# A nanobody against a lumazine-binding protein

The starting design was a 126-residue nanobody that laid its three binding loops across a phenylalanine-rich surface of a lumazine-binding protein from Sphingobacterium hungaricum. All structures and changes in binding described here were computed, and none was checked by experiment.

Target sequence, possibly a single domain: MKNLIKTIAFLSFLVFSMSSFAKTANPYKNASAPSIVDSYIQAVSMGNTKYSKYLFTEDFKFIQANKNSKQYNKKELTAFLKKQEGFIMNCETSYKIIEQNKDFSVAKVTMVFPSFTRTDYVTLSNSDKTWAITQVVTTFDNSRSFFQ

Starting nanobody: QVQLVESGGGLVQAGGSLRLSCAASGNLSDYYRMGWYRQTPGSQRELVATIQIYRGVGAGNTNYVDSVKGRFTISGDNAKNTVYLQMSSLKPEDTAVYYCNLYPLGRYDLFGDDYWGQGTQVTVSS

This is the structural model for those sequences.
């Protein structure tokens, strides 16, 4: 009696565990490329970083164009974004889609800070109706900016 | 290399006030976040308050943990690369070691590690 109850509970736990694991979904499934860019901006400038790991492909690269080739991977970027959770940066952000087809998109994200401007070239690909970021190339401009 | 020098801790009665300061020196970033975390024995460090600093330009956004809102105020003196935490209406539960923190956010420090002060004890007696 006791062993049968444990066996039934164990099987139920296994089924529930597999169902829960299989039901954990990418919150950005079926999102458009512009929607992914919006969520990227929310993560990097507005501290909305909870689901940021789902924005990026597994082979993702983050590249600083002006800093002699240090590249960062998905794990490094998402760890950085976790440290920024809840922190709103003092910048005005805008973006423009500069290339778009059914498989590929590039967005130019501009972040204007009080003392410099950051531009992110965000490359996205569509695999099985899931848009995700494959690369970000970041560059900086020393031009001063004022919120005027 | 960034050095952080903290001051202003001590013993105070409940309802009293203290002012912490933290001066940053060394190879400072053009944009960074400074502030305080606090820790009691056996617990992880808890965020208290932060302020964003644009070196040579000014200070930006502040952030506070809910338990100190309305009682603590963080401010910065950009000329001295120094931040202050004015602590008012102190409670026994504010007793902790307070650690100054600087997190570089500048264009050449992206993905860098943060810096910590040595800690200063704040003790609030009932």
């Amino acid at each position: 009696m006791k062993n049968l109850i444990k066996t039934i509970a164990f099987l139920s736990f296994l089924v529930f565990s597999m169902s829960s694991f299989a039901k954990t979904a990418n919150p950005y499934k079926n999102a458009s490329a512009p929607s992914i860019v919006d969520s990227y901006i929310q993560a990097v400038s507005m501290g909305n970083t909870k689901y940021s790991k789902y924005l990026f492909t597994e082979d993702f690269k983050f590249i600083q164009a002006n800093k002699n080739s240090k590249q960062y991977n998905k794990k490094e970027l998402t760890a950085f974004l976790k440290k920024q959770e809840g922190f709103i940066m003092n910048c005005e952000t805008s973006y423009k889609i500069i290339e778009q087809n059914k498989d590929f998109s590039v967005a130019k994200v501009t972040m204007v800070f009080p003392s410099f401007t950051r531009t992110d070239y965000v490359t996205l690909s569509n695999s099985d109706k899931t848009w995700a970021i494959t690369q970000v190339v970041t560059t900086f401009d020393n031009s001063r900016s004022f919120f005027q | 290399q960034v050095q952080l020098v903290e001051s202003g801790g001590g013993l105070v009665q409940a309802g009293g006030s203290l002012r912490l300061s933290c001066a940053a020196s060394g190879n400072l970033s053009d944009y960074y976040r400074m502030g305080w975390y606090r820790q009691t024995p056996g617990s992880q460090r808890e965020l208290v308050a932060t302020i964003q600093i644009y070196r040579g330009v000014g200070a930006g956004n502040t952030n506070y943990v809910d338990s100190v809102k309305g009682r603590f105020t963080i401010s910065g003196d950009n000329a001295k690369n120094t931040v202050y935490l004015q602590m008012s209406s102190l409670k026994p539960e504010d007793t902790a070691v307070y650690y100054c923190n600087l997190y570089p956010l500048g264009r050449y420090d992206l993905f860098g590690d943060d810096y910590w002060g040595q800690g200063t004890q704040v003790t609030v007696s009932s």

Residues are numbered sequentially along each chain, without an antibody numbering scheme, and all mutations were in the binder.

In the CDR3 loop, Leu110 and Phe111 met a hydrophobic patch around target Phe62 and Phe80, while Arg107 reached target Phe140. Tyr31 of CDR1 and Tyr54 of CDR2 shared target Phe113. Binder Arg33, Leu47, Thr50 and Asn63 gathered around target Phe87, and binder Gln52 and Asn61 hydrogen-bonded to the backbone of target Ile88. This design was the first template, the best design so far, against which each trial was judged.

## Trial 1: aspartate 30 to serine, tyrosine 54 to proline

Asp30 only grazed target Phe116. Tyr54 lay against target Asn90, Phe113 and Pro114 and hydrogen-bonded to the Asn90 backbone. With both replaced, predicted binding was much weaker. Ser30 stayed peripheral, while Pro54 kept only the Pro114 contact. Losing the tyrosine's ring and hydroxyl was probably the larger cost.

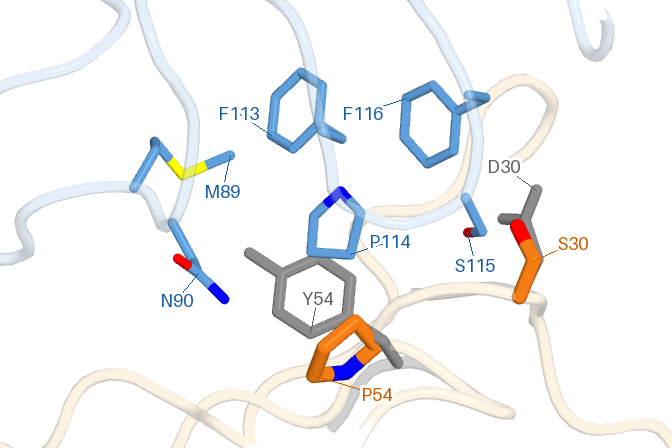
Tyrosine 54 to proline and aspartate 30 to serine, with old side chains gray, new ones orange, and target residues including Asn90, Phe113 and Pro114 blue. Only one of the repeated predictions is pictured each time, with dashes for its possible hydrogen bonds; a bond that most other predictions lack is treated as absent in the text.

## Trial 2: tyrosine 103 to glycine, arginine 107 to tyrosine

In CDR3, Tyr103 rested on Phe80 and Lys83 of a target helix. Arg107 lay on target Phe140 and hydrogen-bonded to Asn142 and, through its own backbone, Gln64. The calculation strongly disfavored the pair. No reliable pose emerged, although glycine would be expected to leave a gap and loosen the loop.

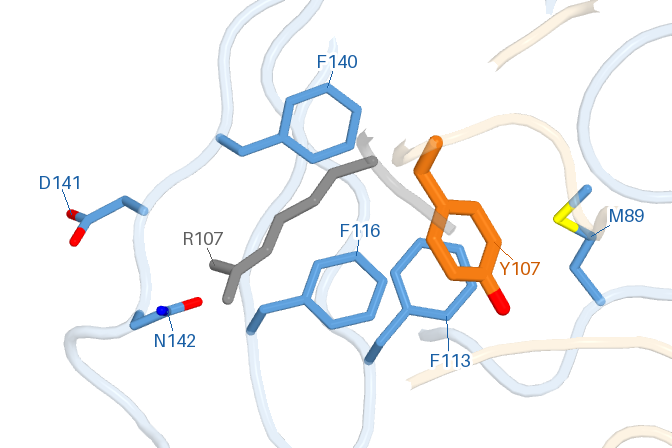
Arginine 107 to tyrosine, near target Phe140 and Asn142.

## Trial 3: tyrosine 31 to arginine, tyrosine 54 to threonine

These mutations replaced both rings touching target Phe113, with Tyr31 also covering Phe116 and Tyr54 meeting Asn90 and Pro114. Computed binding went down sharply, and the binder could not be placed with confidence. A charged chain and a short polar one may have covered this aromatic surface poorly.

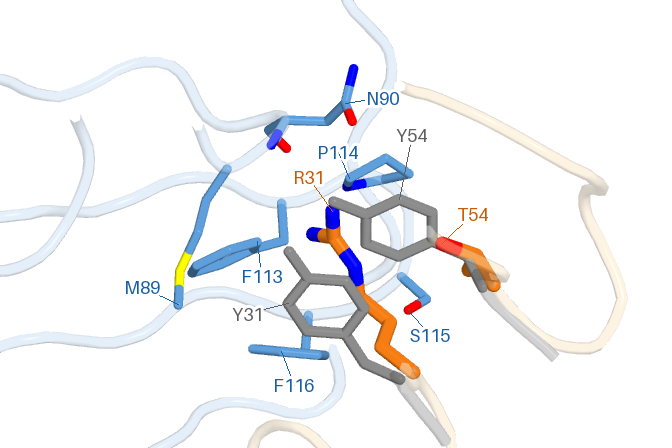
Tyrosine 31 to arginine and tyrosine 54 to threonine, overlaid on the template's pose near target Phe113 and Phe116.

## Trial 4: leucine 105 to lysine, tyrosine 108 to asparagine

Within CDR3, Leu105 leaned on target Phe80 and Tyr108 brushed target Lys67. The modelled interaction got much weaker, leaving no trustworthy pose. One plausible cause was the cost of burying lysine's charge beside a hydrophobic patch.

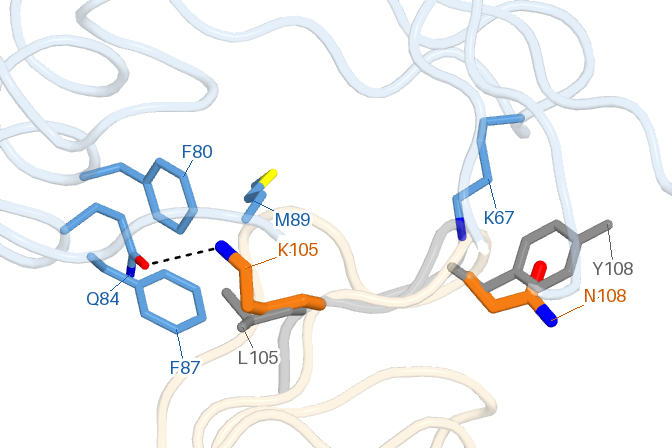
Leucine 105 to lysine and tyrosine 108 to asparagine, with target Phe80 and Lys67.

## Trial 5: glycine 56 to leucine, leucine 110 to phenylalanine

Gly56 in CDR2 had no lasting contact, whereas Leu110 fitted against target Phe62, Gln64 and Phe80. Predicted binding was weaker. Leu56 found no partner, and Phe110 exchanged Gln64 for target Phe140. Despite gains elsewhere, binder Leu105 left Phe80 and binder Asn63 left target Phe87, suggesting that the larger ring shifted the fit.

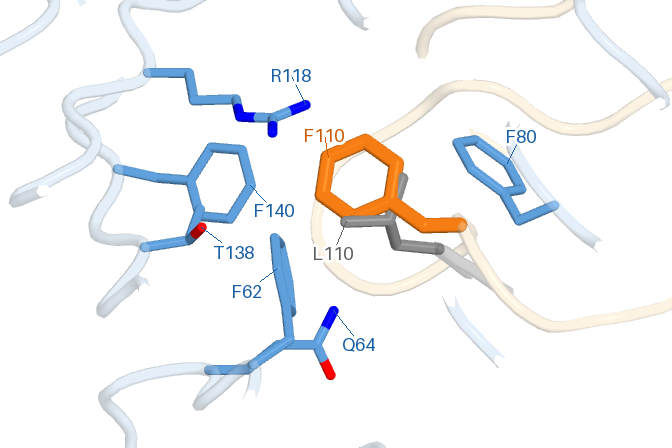
Leucine 110 to phenylalanine, among target Phe62, Phe80 and Phe140.

## Trial 6: arginine 107 to serine, phenylalanine 111 to tryptophan

Arg107 spanned target Gln64, Phe140 and Asn142, and Phe111 nestled among target Phe62, Tyr72, Leu77 and Phe80. Their replacement was predicted to be very damaging. Ser107 lost the Asn142 bond. Trp111 kept the same neighbors, but binder Leu110 slipped off Phe62 and Leu105 off Phe80, perhaps because the indole crowded the site.

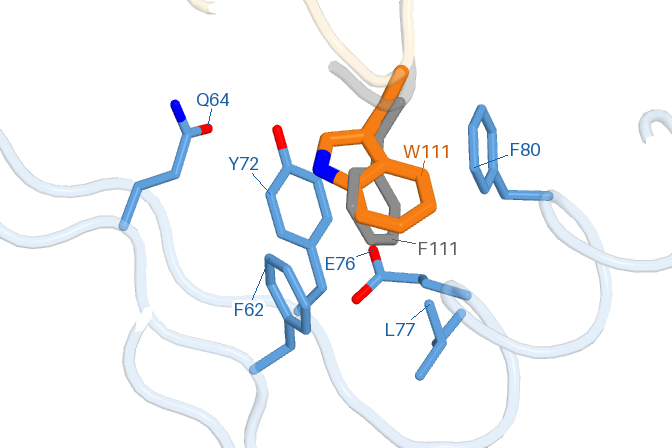
Phenylalanine 111 to tryptophan, among target Phe62, Tyr72, Leu77 and Phe80.

## Trial 7: aspartate 30 to serine, tyrosine 103 to histidine

Asp30 sat at the edge of target Phe116, and Tyr103 covered target Phe80 and Lys83. Computed binding fell steeply. Ser30 made no stable contact. His103 kept Phe80 and hydrogen-bonded to target Gln84 but lost Lys83, and binder Leu105 came away from Phe80. The new polar bond apparently did not repay the lost packing.

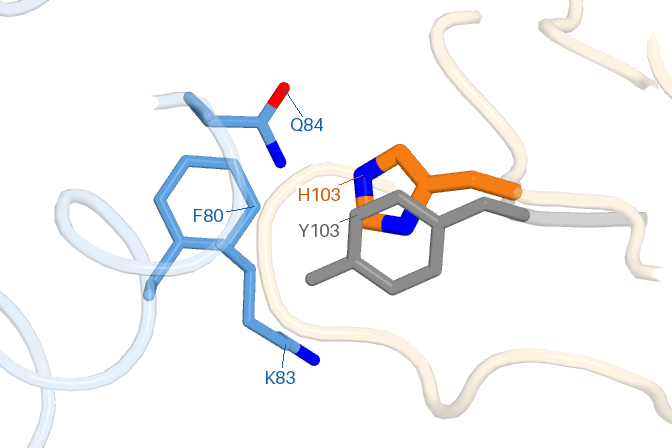
Tyrosine 103 to histidine, beside target Phe80, Lys83 and Gln84.

## Trial 8: arginine 107 to asparagine, aspartate 113 to tyrosine

Arg107 engaged target Gln64, Phe140 and Asn142, while Asp113, further along CDR3, scarcely reached target Lys83. This variant was heavily disfavored by the calculation. Asn107 retained Phe140 and Asn142 but lost the backbone bond to Gln64, and Tyr113 had no steady partner. These modest changes did not explain so large a drop.

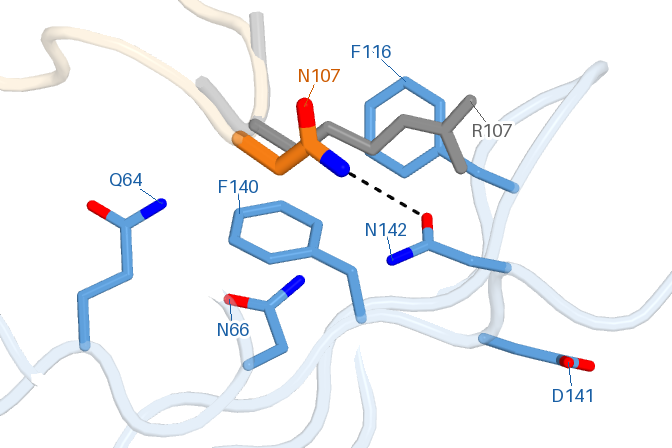
Arginine 107 to asparagine, with target Gln64, Phe140 and Asn142.

## Trial 9: valine 57 to tryptophan, arginine 107 to valine

Val57 in CDR2 skimmed target Pro114 and Ser115, and Arg107 bonded to target Gln64 and Asn142 beside Phe140. The modelled interaction got weaker. Trp57 reached target Ser115 and Gln148, and Val107 lay against target Phe116 and Phe140. Losing both hydrogen bonds, along with binder Leu105's contact with target Phe80, may have outweighed the added packing.

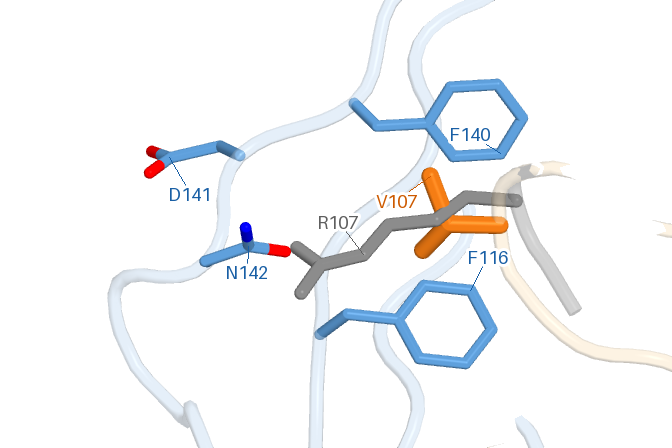
Arginine 107 to valine, near target Phe116 and Phe140.

## Trial 10: valine 57 to asparagine, phenylalanine 111 to aspartate

Val57 lightly touched target Pro114 and Ser115, whereas Phe111 occupied the pocket of target Phe62, Tyr72, Leu77 and Phe80. Predicted binding became far weaker, and the pose was uncertain. Aspartate probably suited the pocket badly, since a carboxylate sheds water at great cost.

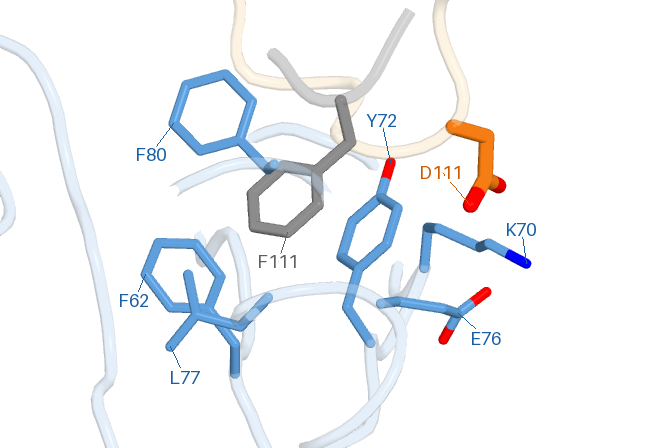
Phenylalanine 111 to aspartate, overlaid on the template's pose near target Tyr72, Leu77 and Phe80.

## Trial 11: tyrosine 31 to leucine, arginine 107 to tyrosine

Tyr31 covered target Phe113 and Phe116, and Arg107 contacted target Gln64, Phe140 and Asn142. Computed binding went down. Leu31 preserved both contacts. Tyr107 kept Gln64 and Phe140 but hydrogen-bonded to target Asn66 instead of Asn142. That exchange may have been unequal, though the contacts offered no clear cause.

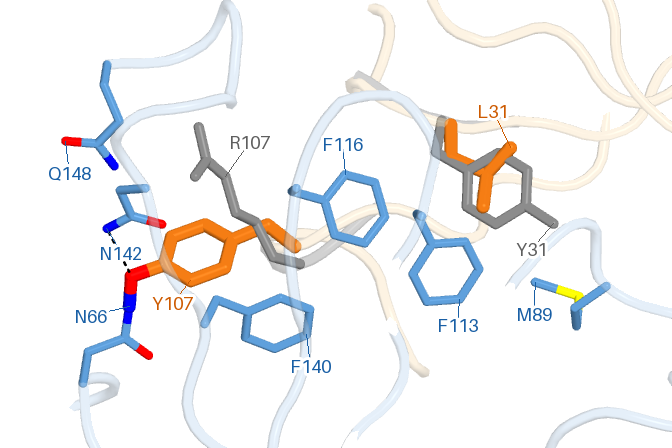
Arginine 107 to tyrosine and tyrosine 31 to leucine, with target Asn66, Phe113, Phe116 and Phe140.

## Trial 12: arginine 107 to aspartate, phenylalanine 111 to tryptophan

Arg107 lay across target Phe140 with its hydrogen bonds, and Phe111 filled the pocket by target Phe62. The mutations were predicted to be severely damaging. Asp107 lost all of arginine's contacts and merely brushed target Lys67, while Trp111 lost Phe62. A short acid seemed unable to replace a long cation over an aromatic ring.

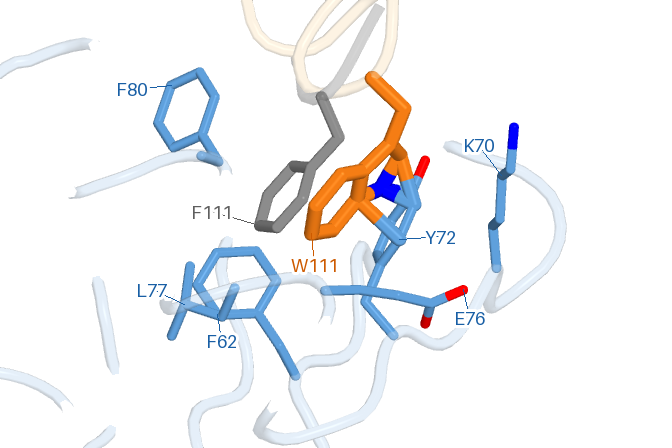
Phenylalanine 111 to tryptophan, with target Phe62, Tyr72, Leu77 and Phe80.

## Trial 13: tyrosine 103 to isoleucine, aspartate 113 to asparagine

Tyr103 rested on target Phe80 and Lys83, and Asp113 grazed the same lysine. Predicted binding was stronger, and both mutations entered the template. Ile103 kept both helix contacts, Asn113 had no steady partner, and binder Asp114 gained a salt bridge to Lys83. A compact hydrophobe may have preserved packing while making room for the ion pair, although removing the neighboring charge could also have helped.

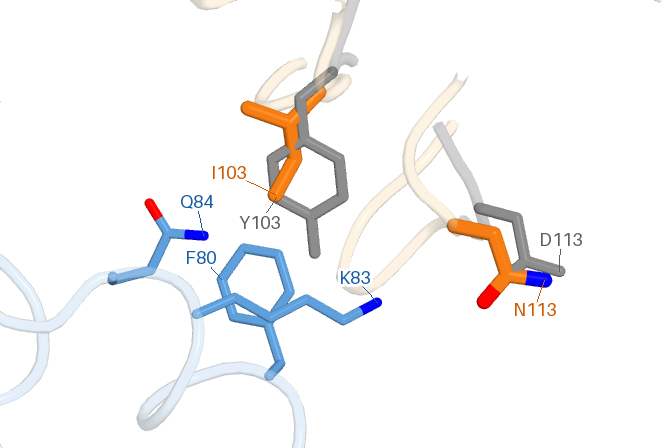
Tyrosine 103 to isoleucine and aspartate 113 to asparagine, beside target Phe80, Lys83 and Gln84.

## Trial 14: phenylalanine 111 to tyrosine, asparagine 113 to glutamate

Phe111 still sat among target Phe62, Tyr72, Leu77 and Phe80, while Asn113 stood free. Against the new template, the modelled interaction weakened. Tyr111 kept those contacts and added a hydrogen bond to target Arg118, but binder Leu105 lost Phe80. Glu113 remained unpaired. Burying the hydroxyl or restoring the charge may have cost more than the bond returned.

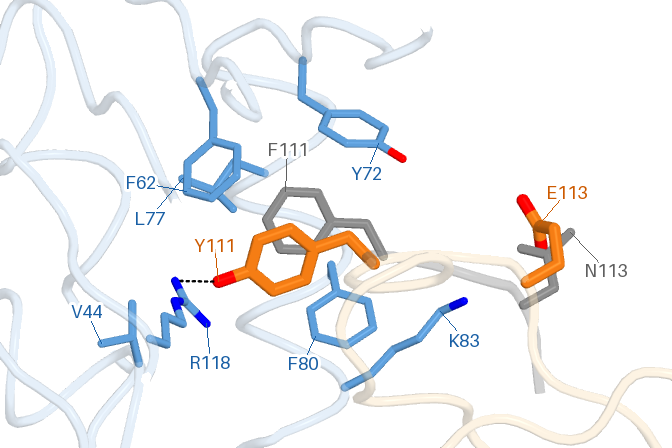
Phenylalanine 111 to tyrosine and asparagine 113 to glutamate, with target Phe62, Phe80, Lys83 and Arg118.

## Trial 15: proline 104 to lysine, phenylalanine 111 to asparagine

Pro104 in CDR3 just reached target Phe80, one wall of the pocket holding Phe111. The calculation disfavored this pair by a wide margin. Lys104 stayed marginal, and Asn111 abandoned the pocket contacts for a hydrogen bond to target Glu76. Binder Leu110 moved against target Tyr72 and Leu77, while binder Arg107 lost target Gln64 and Phe116. The loop appeared to shift toward the vacancy at the expense of other contacts.

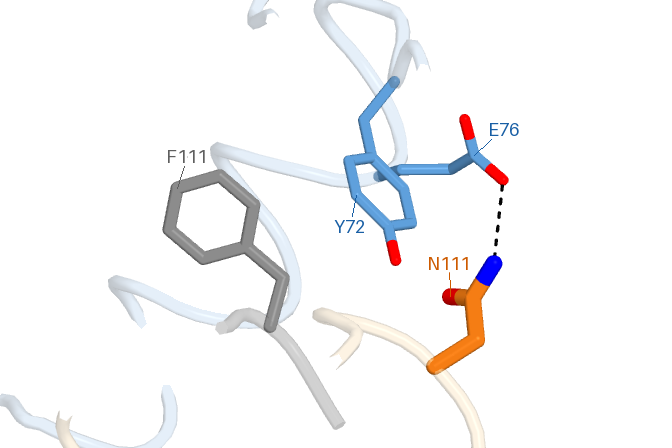
Phenylalanine 111 to asparagine, near target Tyr72 and Glu76, with the template overlaid on the new pose.

## Trial 16: tyrosine 31 to valine, glycine 112 to aspartate

Tyr31 lay on target Phe113 and Phe116, and Gly112 in CDR3 skimmed target Phe80 and Lys83. Computed binding went up, and both mutations were carried forward. Val31 kept only Phe116, and Asp112 made no stable contact. Binder Tyr54 gained target Phe147 and a further hydrogen bond to target Asn90, though binder Arg107 lost its bond to target Gln64. The smaller valine may have let CDR2 settle closer, but neither mutation was tested alone.

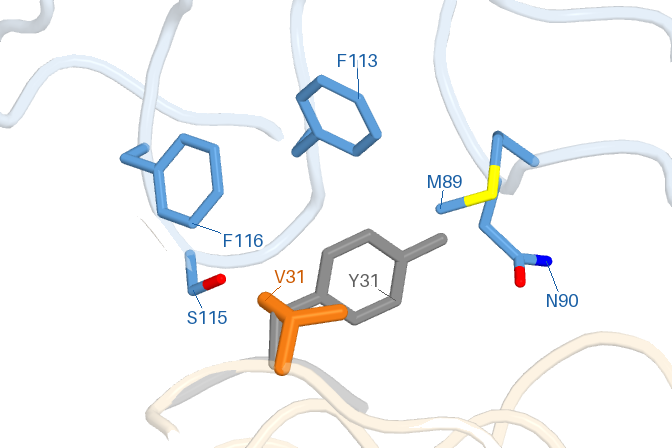
Tyrosine 31 to valine, near target Asn90, Phe113 and Phe116.

## Trial 17: leucine 110 to valine, phenylalanine 111 to valine

In this template Leu110 touched target Phe80, and Phe111 met target Phe62, Tyr72, Leu77 and Phe80. Shortening both made predicted binding much weaker, with no dependable pose. Although hydrophobic, the valines were probably too small to fill the site.

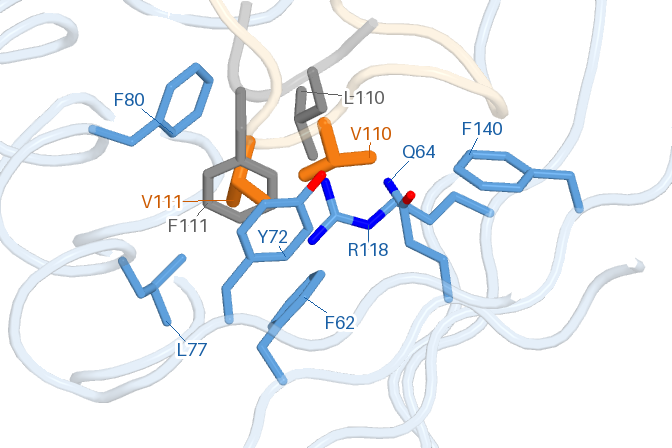
Leucine 110 and phenylalanine 111 to valine, with target Phe62, Tyr72, Leu77 and Phe80.

## Trial 18: isoleucine 103 to leucine, arginine 107 to tyrosine

Ile103 now only brushed target Lys83 and Gln84. Arg107 lay on target Phe116 and Phe140, its backbone bonded to target Asn66. The modelled interaction got far weaker, and no convincing pose was available to explain why. Tyr107 had accompanied a smaller loss in trial 11, so leucine's different branching or the altered template may have contributed.

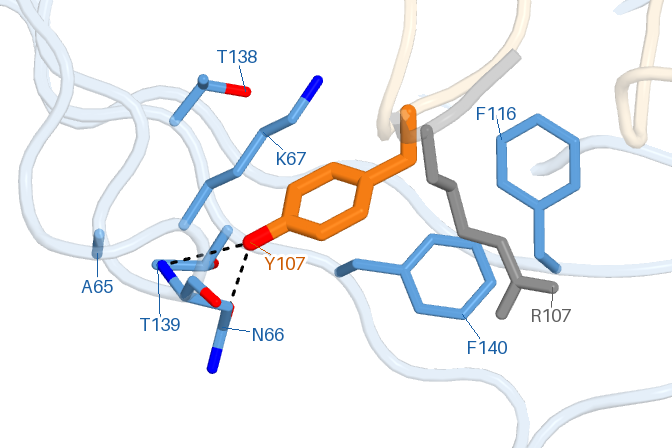
Arginine 107 to tyrosine, near target Asn66, Phe116 and Phe140.

## The final design

The best design came from trial 16. It combined tyrosine 31 to valine, tyrosine 103 to isoleucine, glycine 112 to aspartate and aspartate 113 to asparagine, and its predicted binding was far stronger than at the start, with a confidently modelled interface.

Final nanobody: QVQLVESGGGLVQAGGSLRLSCAASGNLSDVYRMGWYRQTPGSQRELVATIQIYRGVGAGNTNYVDSVKGRFTISGDNAKNTVYLQMSSLKPEDTAVYYCNLIPLGRYDLFDNDYWGQGTQVTVSS

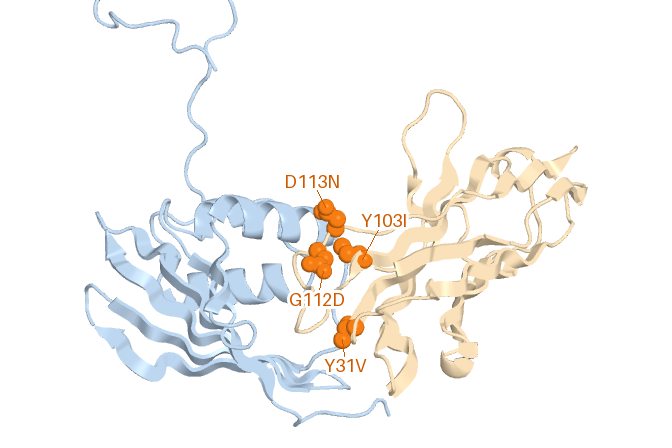
The final complex, with the target pale blue, the binder pale orange and the mutated side chains as orange spheres.

## What the target wants from a binder

The predictions favored a closely fitted hydrophobic CDR3: phenylalanine at binder position 111 among target Phe62, Tyr72, Leu77 and Phe80, supported by leucines at 105 and 110. They also favored arginine at 107, lying over target Phe116 and Phe140. Every variant that replaced one of these had weaker computed binding, though paired mutations left individual effects uncertain.

In CDR2, the predictions favored tyrosine at 54, which combined aromatic packing with hydrogen bonds to target Asn90. The binder residues around target Phe87 and Ile88 still made contact in the final design but were never varied. The predicted gains came with compact, beta-branched side chains at binder positions 31 and 103, accompanied by Asp112, Asn113 and a salt bridge from binder Asp114 to target Lys83.

The calculations argued against shrinking, enlarging or adding polarity to binder Phe111, against placing new charges on the aromatic patches, and against trading established packing for an extra hydrogen bond.